User: The target is a MurNAc-LAA domain-containing protein from Bacillota.

Target sequence: MALKGVVIDAGHGGSDPGASGNGIVEKDLTLLISKYMYDRLRELGIPTYITRTTDETIDSTERTNRIKNAFGTSKDVIVISNHINAGGANGKNVGKV

Starting minibinder: GEEVEASSESERVMREMVEELRRIMEELAELLRRLGLISSYEISLFRDEDGILVLRLRLRPPQ

Here is the predicted structure of the unmutated complex.
């Protein structure tokens, strides 16, 4: 087994709040989810990095840099991507519009 | 042969890790659904352009 580590990518943040119509701001929920998973993985002894622990804006370049700097880029790295879809069903090519 | 065993073992270990991570994600998502914070969720697995294995959790807000 050659798992190098798990990167937890907390989606949204800062200027990208996500949906907020029900008293919940999506950026806060993604951060909560990401911190929970971070704690669980550390309890399991898994090398784990989390891209943000605060309400900050991370553009795609900075996000990629944080992911790549954690454990490198290889098939032995897992990224957990936590997002709340505010704008589209496909999710892959539906950004913040 | 013997080389097949080594390749299969590596793939199996990664799959087991993904399954454990998926269970953690589902556990959390189910709690959020019971609390009314989301209406549904979707978990997908794919490799990105760099070959990194991505486990994506998508949450749907309540109506």
């Amino acid at each position: 087994m050659a798992l190098k580590g798990v990167v937890i990518d907390a989606g949204h943040g800062g200027s990208d709040p996500g949906a907020s119509g029900n008293g919940i701001v999506e950026k806060d929920l993604t951060l909560l989810i990401s911190k929970y998973m971070y704690d669980r993985l550390r309890e399991l002894g898994i090398p784990t990095y989390i891209t943000r622990t605060t309400d900050e804006t991370i553009d795609s370049t900075e996000r990629t840099n944080r992911i790549k700097n954690a454990f490198g880029t290889s098939k032995d790295v897992i990224v957990i991507s936590n997002h709340i879809n505010a704008g589209g069903a496909n999710g892959k090519n539906v950004g913040k519009v | 042969g013997e080389e097949v065993e080594a390749s299969s073992e590596s793939e199996r270990v990664m799959r087991e890790m993904v399954e454990e991570l998926r269970r953690i994600m589902e556990e959390l998502a189910e709690l959020l659904r019971r609390l009314g914070l989301i209406s549904s969720y979707e978990i997908s697995l794919f490799r990105d352009e760099d070959g990194i294995l991505v486990l994506r959790l998508r949450l749907r807000p309540p109506q």

Advisor: All structures and binding outcomes here come from computational prediction, not measurement.

User: What does E11D+L21F+M25L do to the binder?

Advisor: The model finds no real change, so the parent sequence stays. On the binder's first helix, F21 keeps leucine's contacts with target V6, L41, I78 and I80 and adds I46, while L25 adds target I80. Losses may offset this: binder M17 leaves target I46 and I78, and binder E27 loses its salt bridge to target R40.

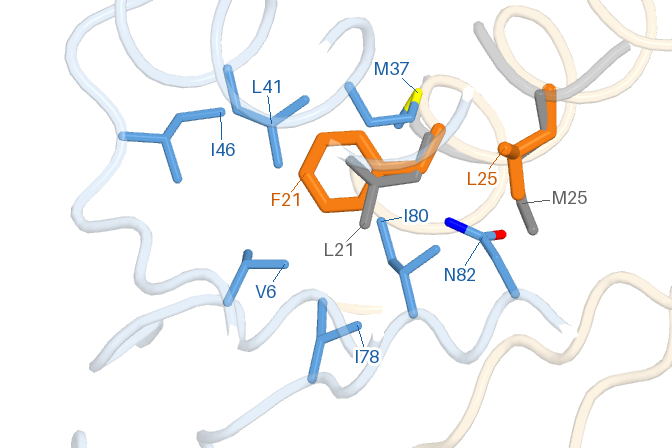
L21F+M25L near target V6, M37, I46 and I80, with old side chains gray, new ones orange and target residues blue. Throughout, dashed lines are the polar contacts of just the one model drawn; the description keeps to bonds found in a majority of the models.

User: And L21K+V54L+L57N?

Advisor: That is a large predicted loss, with no reliable bound arrangement. K21 would put a charge among the hydrophobic target residues that held leucine, a plausible cause. However, the other two swaps alter the binder's second strand, which pairs with the target, and may contribute.

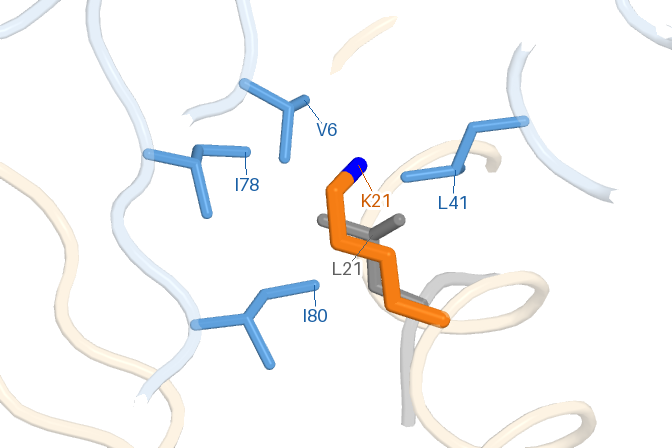
L21K with target V6, L41, I78 and I80.

User: How does L21M+I52M+R56K compare?

Advisor: It scores level with the parent sequence and is not kept. Binder M21 meets the same hydrophobic cluster, M52 still lies against target T73, V77 and V79, and K56 still touches target S81. Each swap preserves the side chain's character, which probably explains the tolerance.

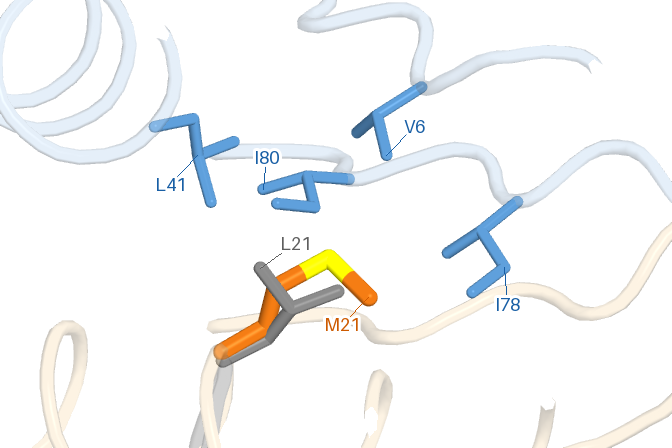
L21M beside target V6, L41, I78 and I80.

User: What about M17W+V18A+L59M?

Advisor: This mutant is more likely to bind, by the model, and becomes the parent sequence. Binder W17 keeps target L3 and I46, trading I78 for M1, while A18 still only grazes target I78. Binder M59 retains leucine's contacts with target I33 and I84. Along the same strand, L55 gains target I80 and L57 gains target N82. Closer strand packing may help, but no swap can be credited alone.

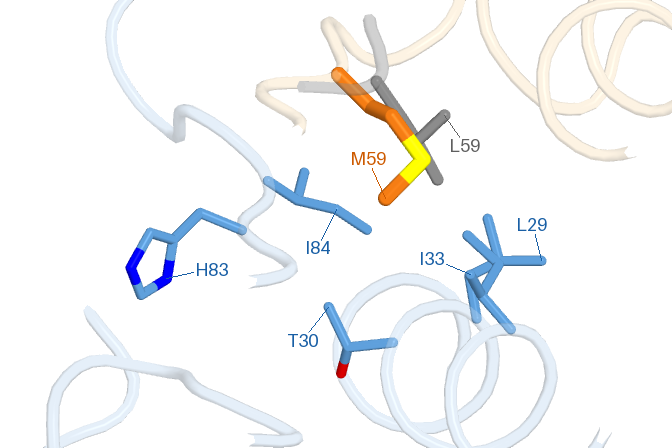
L59M near target I33, H83 and I84.

User: What happens with L55Y+L57V+R60Y?

Advisor: It is predicted to be harmful. The strand's backbone hydrogen bonds survive, binder Y55 still meets target I80, and Y60 gains target N85. But the shorter V57 loses target I33 and N82, suggesting that strand pairing needs side-chain packing to support it.

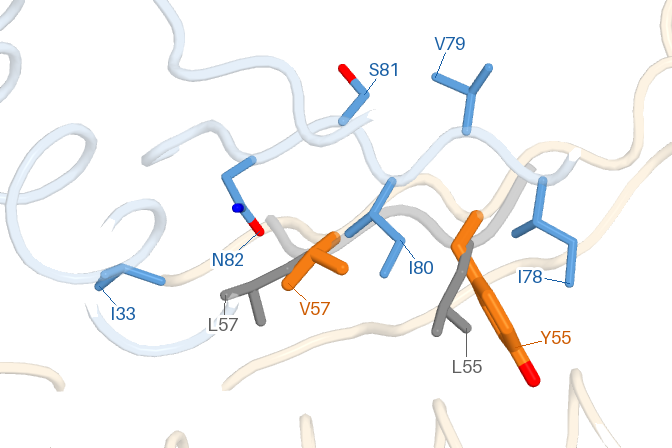
L55Y+L57V with target I33, I80 and N82.

User: And W17M+R56T+P61A?

Advisor: These are predicted to be harmless but no improvement, so the parent sequence stands. Binder M17 trades target M1 back for I78, and T56 largely loses target S81 and H83. Loop residue A61 gains a backbone hydrogen bond to target N85 and contact with A86, perhaps compensating. Tryptophan at 17 appears dispensable here.

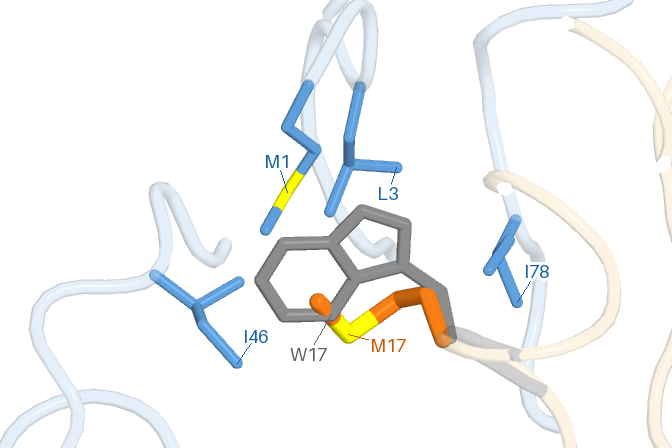
W17M among target M1, L3, I46 and I78.

User: How does L21V+R47P+R60V fare?

Advisor: It scores below the parent sequence. Binder V21 keeps only target I80 from its cluster, and P47 loses arginine's hydrogen bond to the target K75 backbone. Binder I52 also leaves target V77 and V79. An underfilled pocket and a proline disturbing the first strand are both plausible causes.

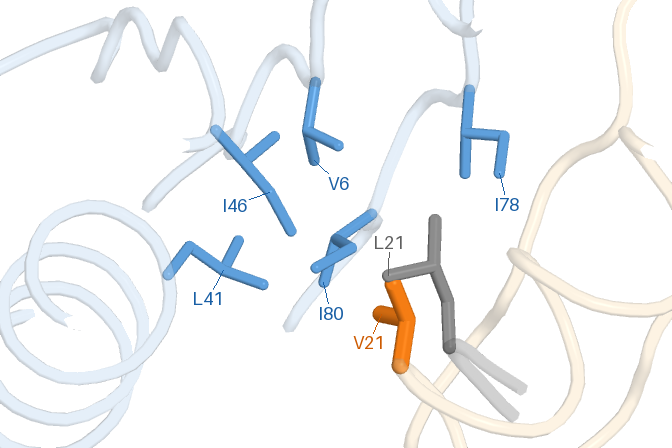
L21V facing target V6, L41, I78 and I80.

User: What does I24M do by itself?

Advisor: It brings a predicted gain and is carried forward. Isoleucine only brushes the target helix bearing M37 and L41, whereas binder M24 settles against both, probably because its longer, unbranched chain reaches farther. Binder L28 also gains target M37, and S10 hydrogen-bonds to target K75, though a few packing contacts elsewhere disappear.

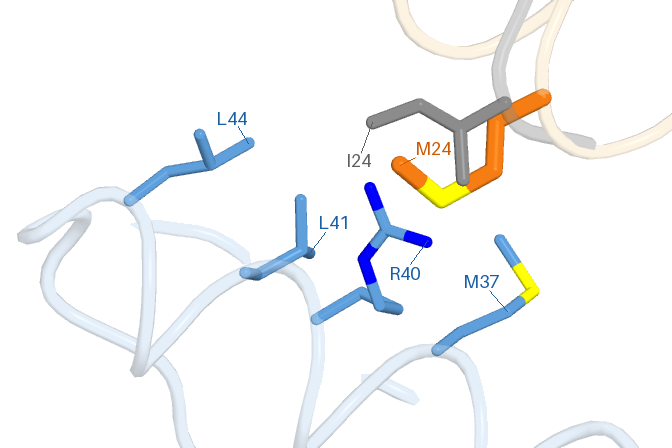
I24M against target M37, R40, L41 and L44.

User: What about M14R+W17M+Q63Y?

Advisor: By the model, this mutant is less likely to bind. Binder R14 forms a salt bridge with target D76 and a hydrogen bond to the K75 backbone, but gives up methionine's packing on L3 and I78. Binder S10 loses its hydrogen bonds too. Since W17M was tolerated in another mutant and Y63 makes no lasting contact, lost hydrophobic packing at 14 is the likeliest explanation.

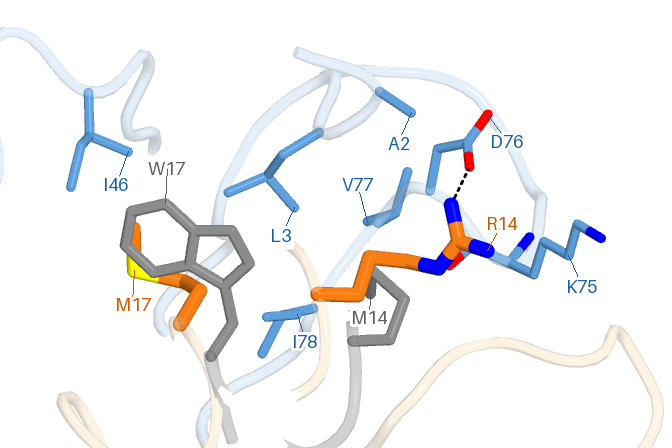
M14R+W17M near target L3, K75, D76 and I78.

User: And L37F+S40D+P62L?

Advisor: The prediction hardly moves, and these swaps are dropped. Binder F37, in a loop, rests on target L29, which leucine only skimmed, while D40 and L62 make no lasting contact. Extra packing at this edge seems to add little.

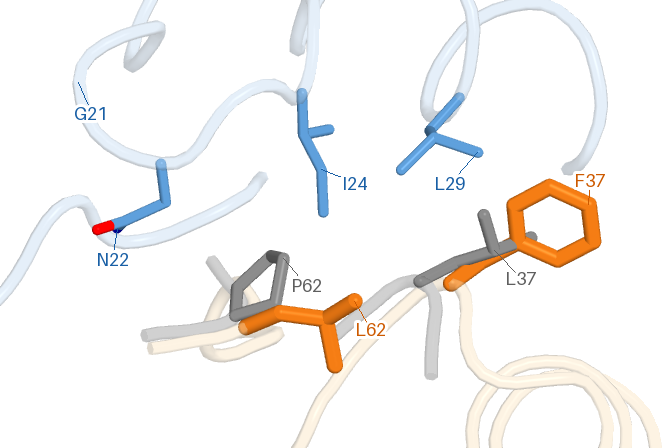
L37F+P62L with target N22 and L29.

User: What comes of S8N+L21F+M25N?

Advisor: The combination is predicted to be helpful and becomes the parent sequence. Binder F21 adds target V6 and I46 to leucine's contacts. Binder N25 gives up target I80 but keeps M37 and hydrogen-bonds to N82, while N8 stays clear of the target. L21F brought no gain alongside M25L in an earlier background, so the polar partner may matter, though nothing isolates it.

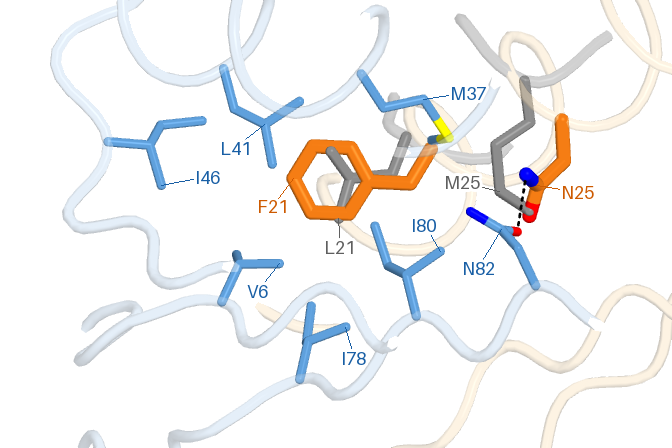
L21F+M25N with target V6, M37, I46 and N82.

User: How about M14Y+A18L+Y41L?

Advisor: It scores far below the parent sequence, and the model cannot place it with confidence. Binder M14 had fitted against target L3, D76, V77 and I78, with A18 just beside I78. Enlarging both may crowd that spot. Binder Y41 had no lasting target contact, but replacing it could affect the fold.

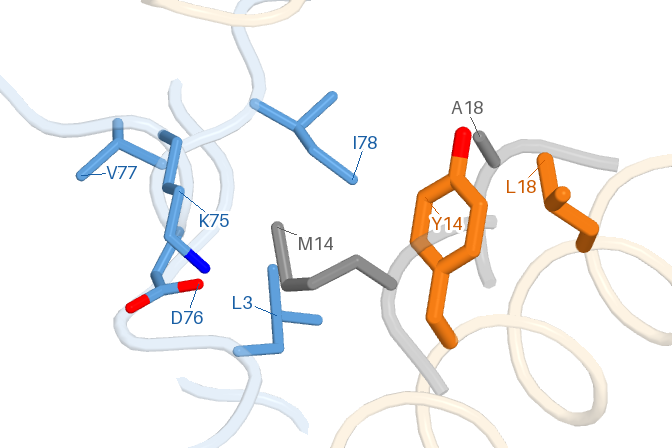
M14Y+A18L beside target L3, D76, V77 and I78.

User: And F21I+L28Y+R33M?

Advisor: The result is a predicted loss. Binder I21 no longer reaches target V6 or I46, Y28 loses target M37, and binder L32 and M59 both leave target I33. Binder M33 makes no lasting contact. As with valine, a beta-branched residue at 21 seems to fill the pocket poorly, although Y28 may share the blame.

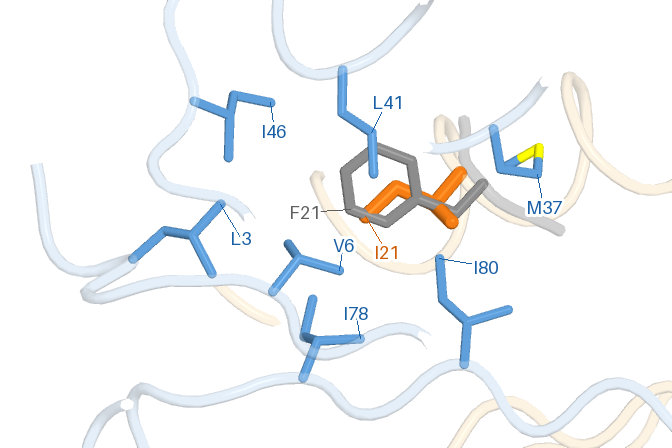
F21I among target V6, L41, I46, I78 and I80.

User: What does A18Q+S40Y+M59F do?

Advisor: It is far less likely to bind, by the model, and the binder shifts position. Binder F59 keeps its backbone bonds and target I33 and I84, but loses T30. Binder M14 leaves target D76 and I78, and F21 leaves target V6. Neither Q18 nor Y40 holds a target contact. Added bulk may displace the binder, but the contacts do not show which swap is responsible.

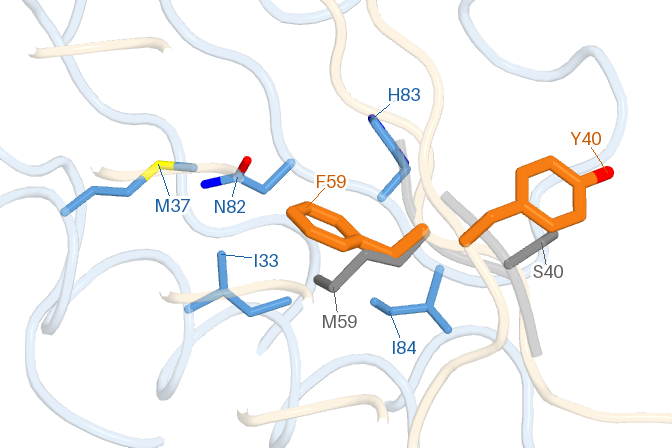
M59F+S40Y near target I33, M37 and I84, with the old binder laid onto the new pose.

User: What about E26V+L53F+L57F?

Advisor: These swaps are predicted to be harmful. Binder F53 and F57 keep the leucines' backbone bonds and packing, F57 adds target I33, and V26 makes no lasting contact. Binder L28 loses target M37, but the contacts otherwise leave the decline unexplained.

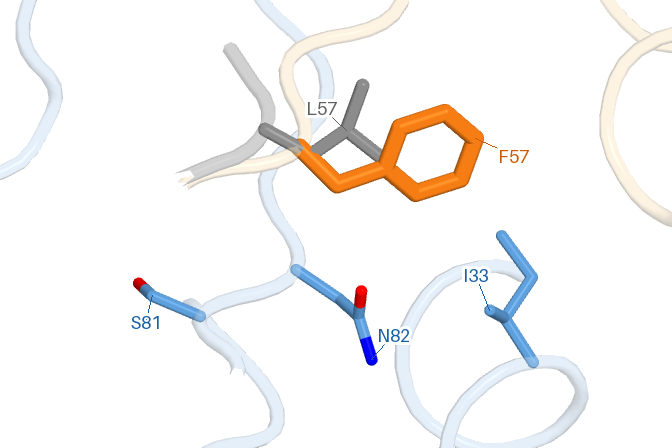
L57F with target I33, S81 and N82.

User: And S10A+L53I+M59R?

Advisor: The predicted loss is large, leaving no dependable bound structure. R59 puts a charge where binder M59 lay against target T30, I33 and I84, a likely poor match. I53 also alters the pairing strand and A10 removes a hydroxyl near target K75, so the cause is uncertain.

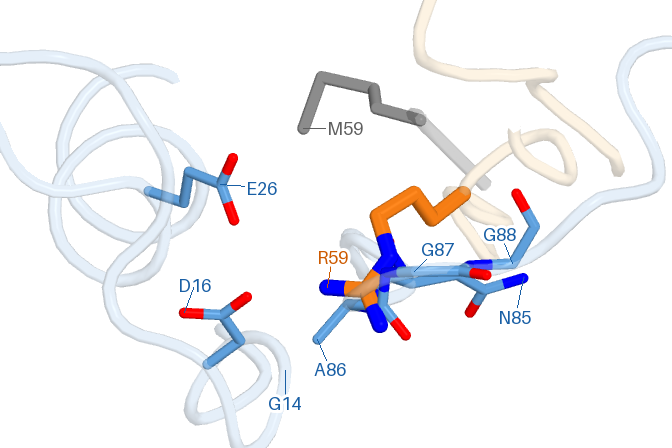
M59R near target E26, N85 and A86, with the mutant laid onto the earlier design's pose.

User: Which design comes out best overall?

Advisor: The one carrying S8N+M17W+V18A+L21F+I24M+M25N+L59M, which the model confidently places on the target and rates far more likely to bind than the start.

Best sequence: GEEVEASNESERVMREWAEEFRRMNEELAELLRRLGLISSYEISLFRDEDGILVLRLRMRPPQ

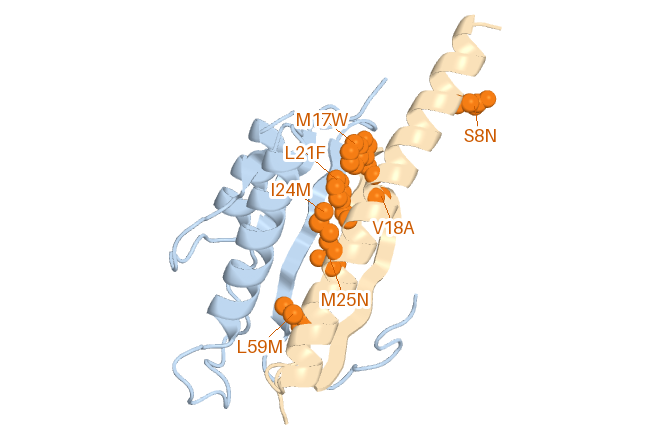
The whole final complex, with the target pale blue, the binder pale orange and side chains that differ from the start as orange spheres.

User: So what does this target want from a binder?

Advisor: The predictions favor a strand paired with the target's strand, plus a helix covering the neighboring hydrophobic surface. Binder positions 53, 55, 57 and 59 supply backbone hydrogen bonds along target V77 to N85. The best design has leucine at the first three and methionine at 59.

On the binder helix, the predictions favor methionine at 14, tryptophan or methionine at 17, and a small residue at 18, around target L3 and I78. Position 21 suits phenylalanine, with leucine and methionine also tolerated. Methionine at 24, the only isolated gain, reaches target M37 and L41. Leucine at 28 covers target I33 and Y36, and asparagine at 25 can bond to target N82.

What to avoid is less certain, because it comes from combined swaps: charge at binder 14, 21 or 59, beta-branching at 21 or 57, extra bulk at 14 or 18, and aromatics replacing the strand's leucines or methionine.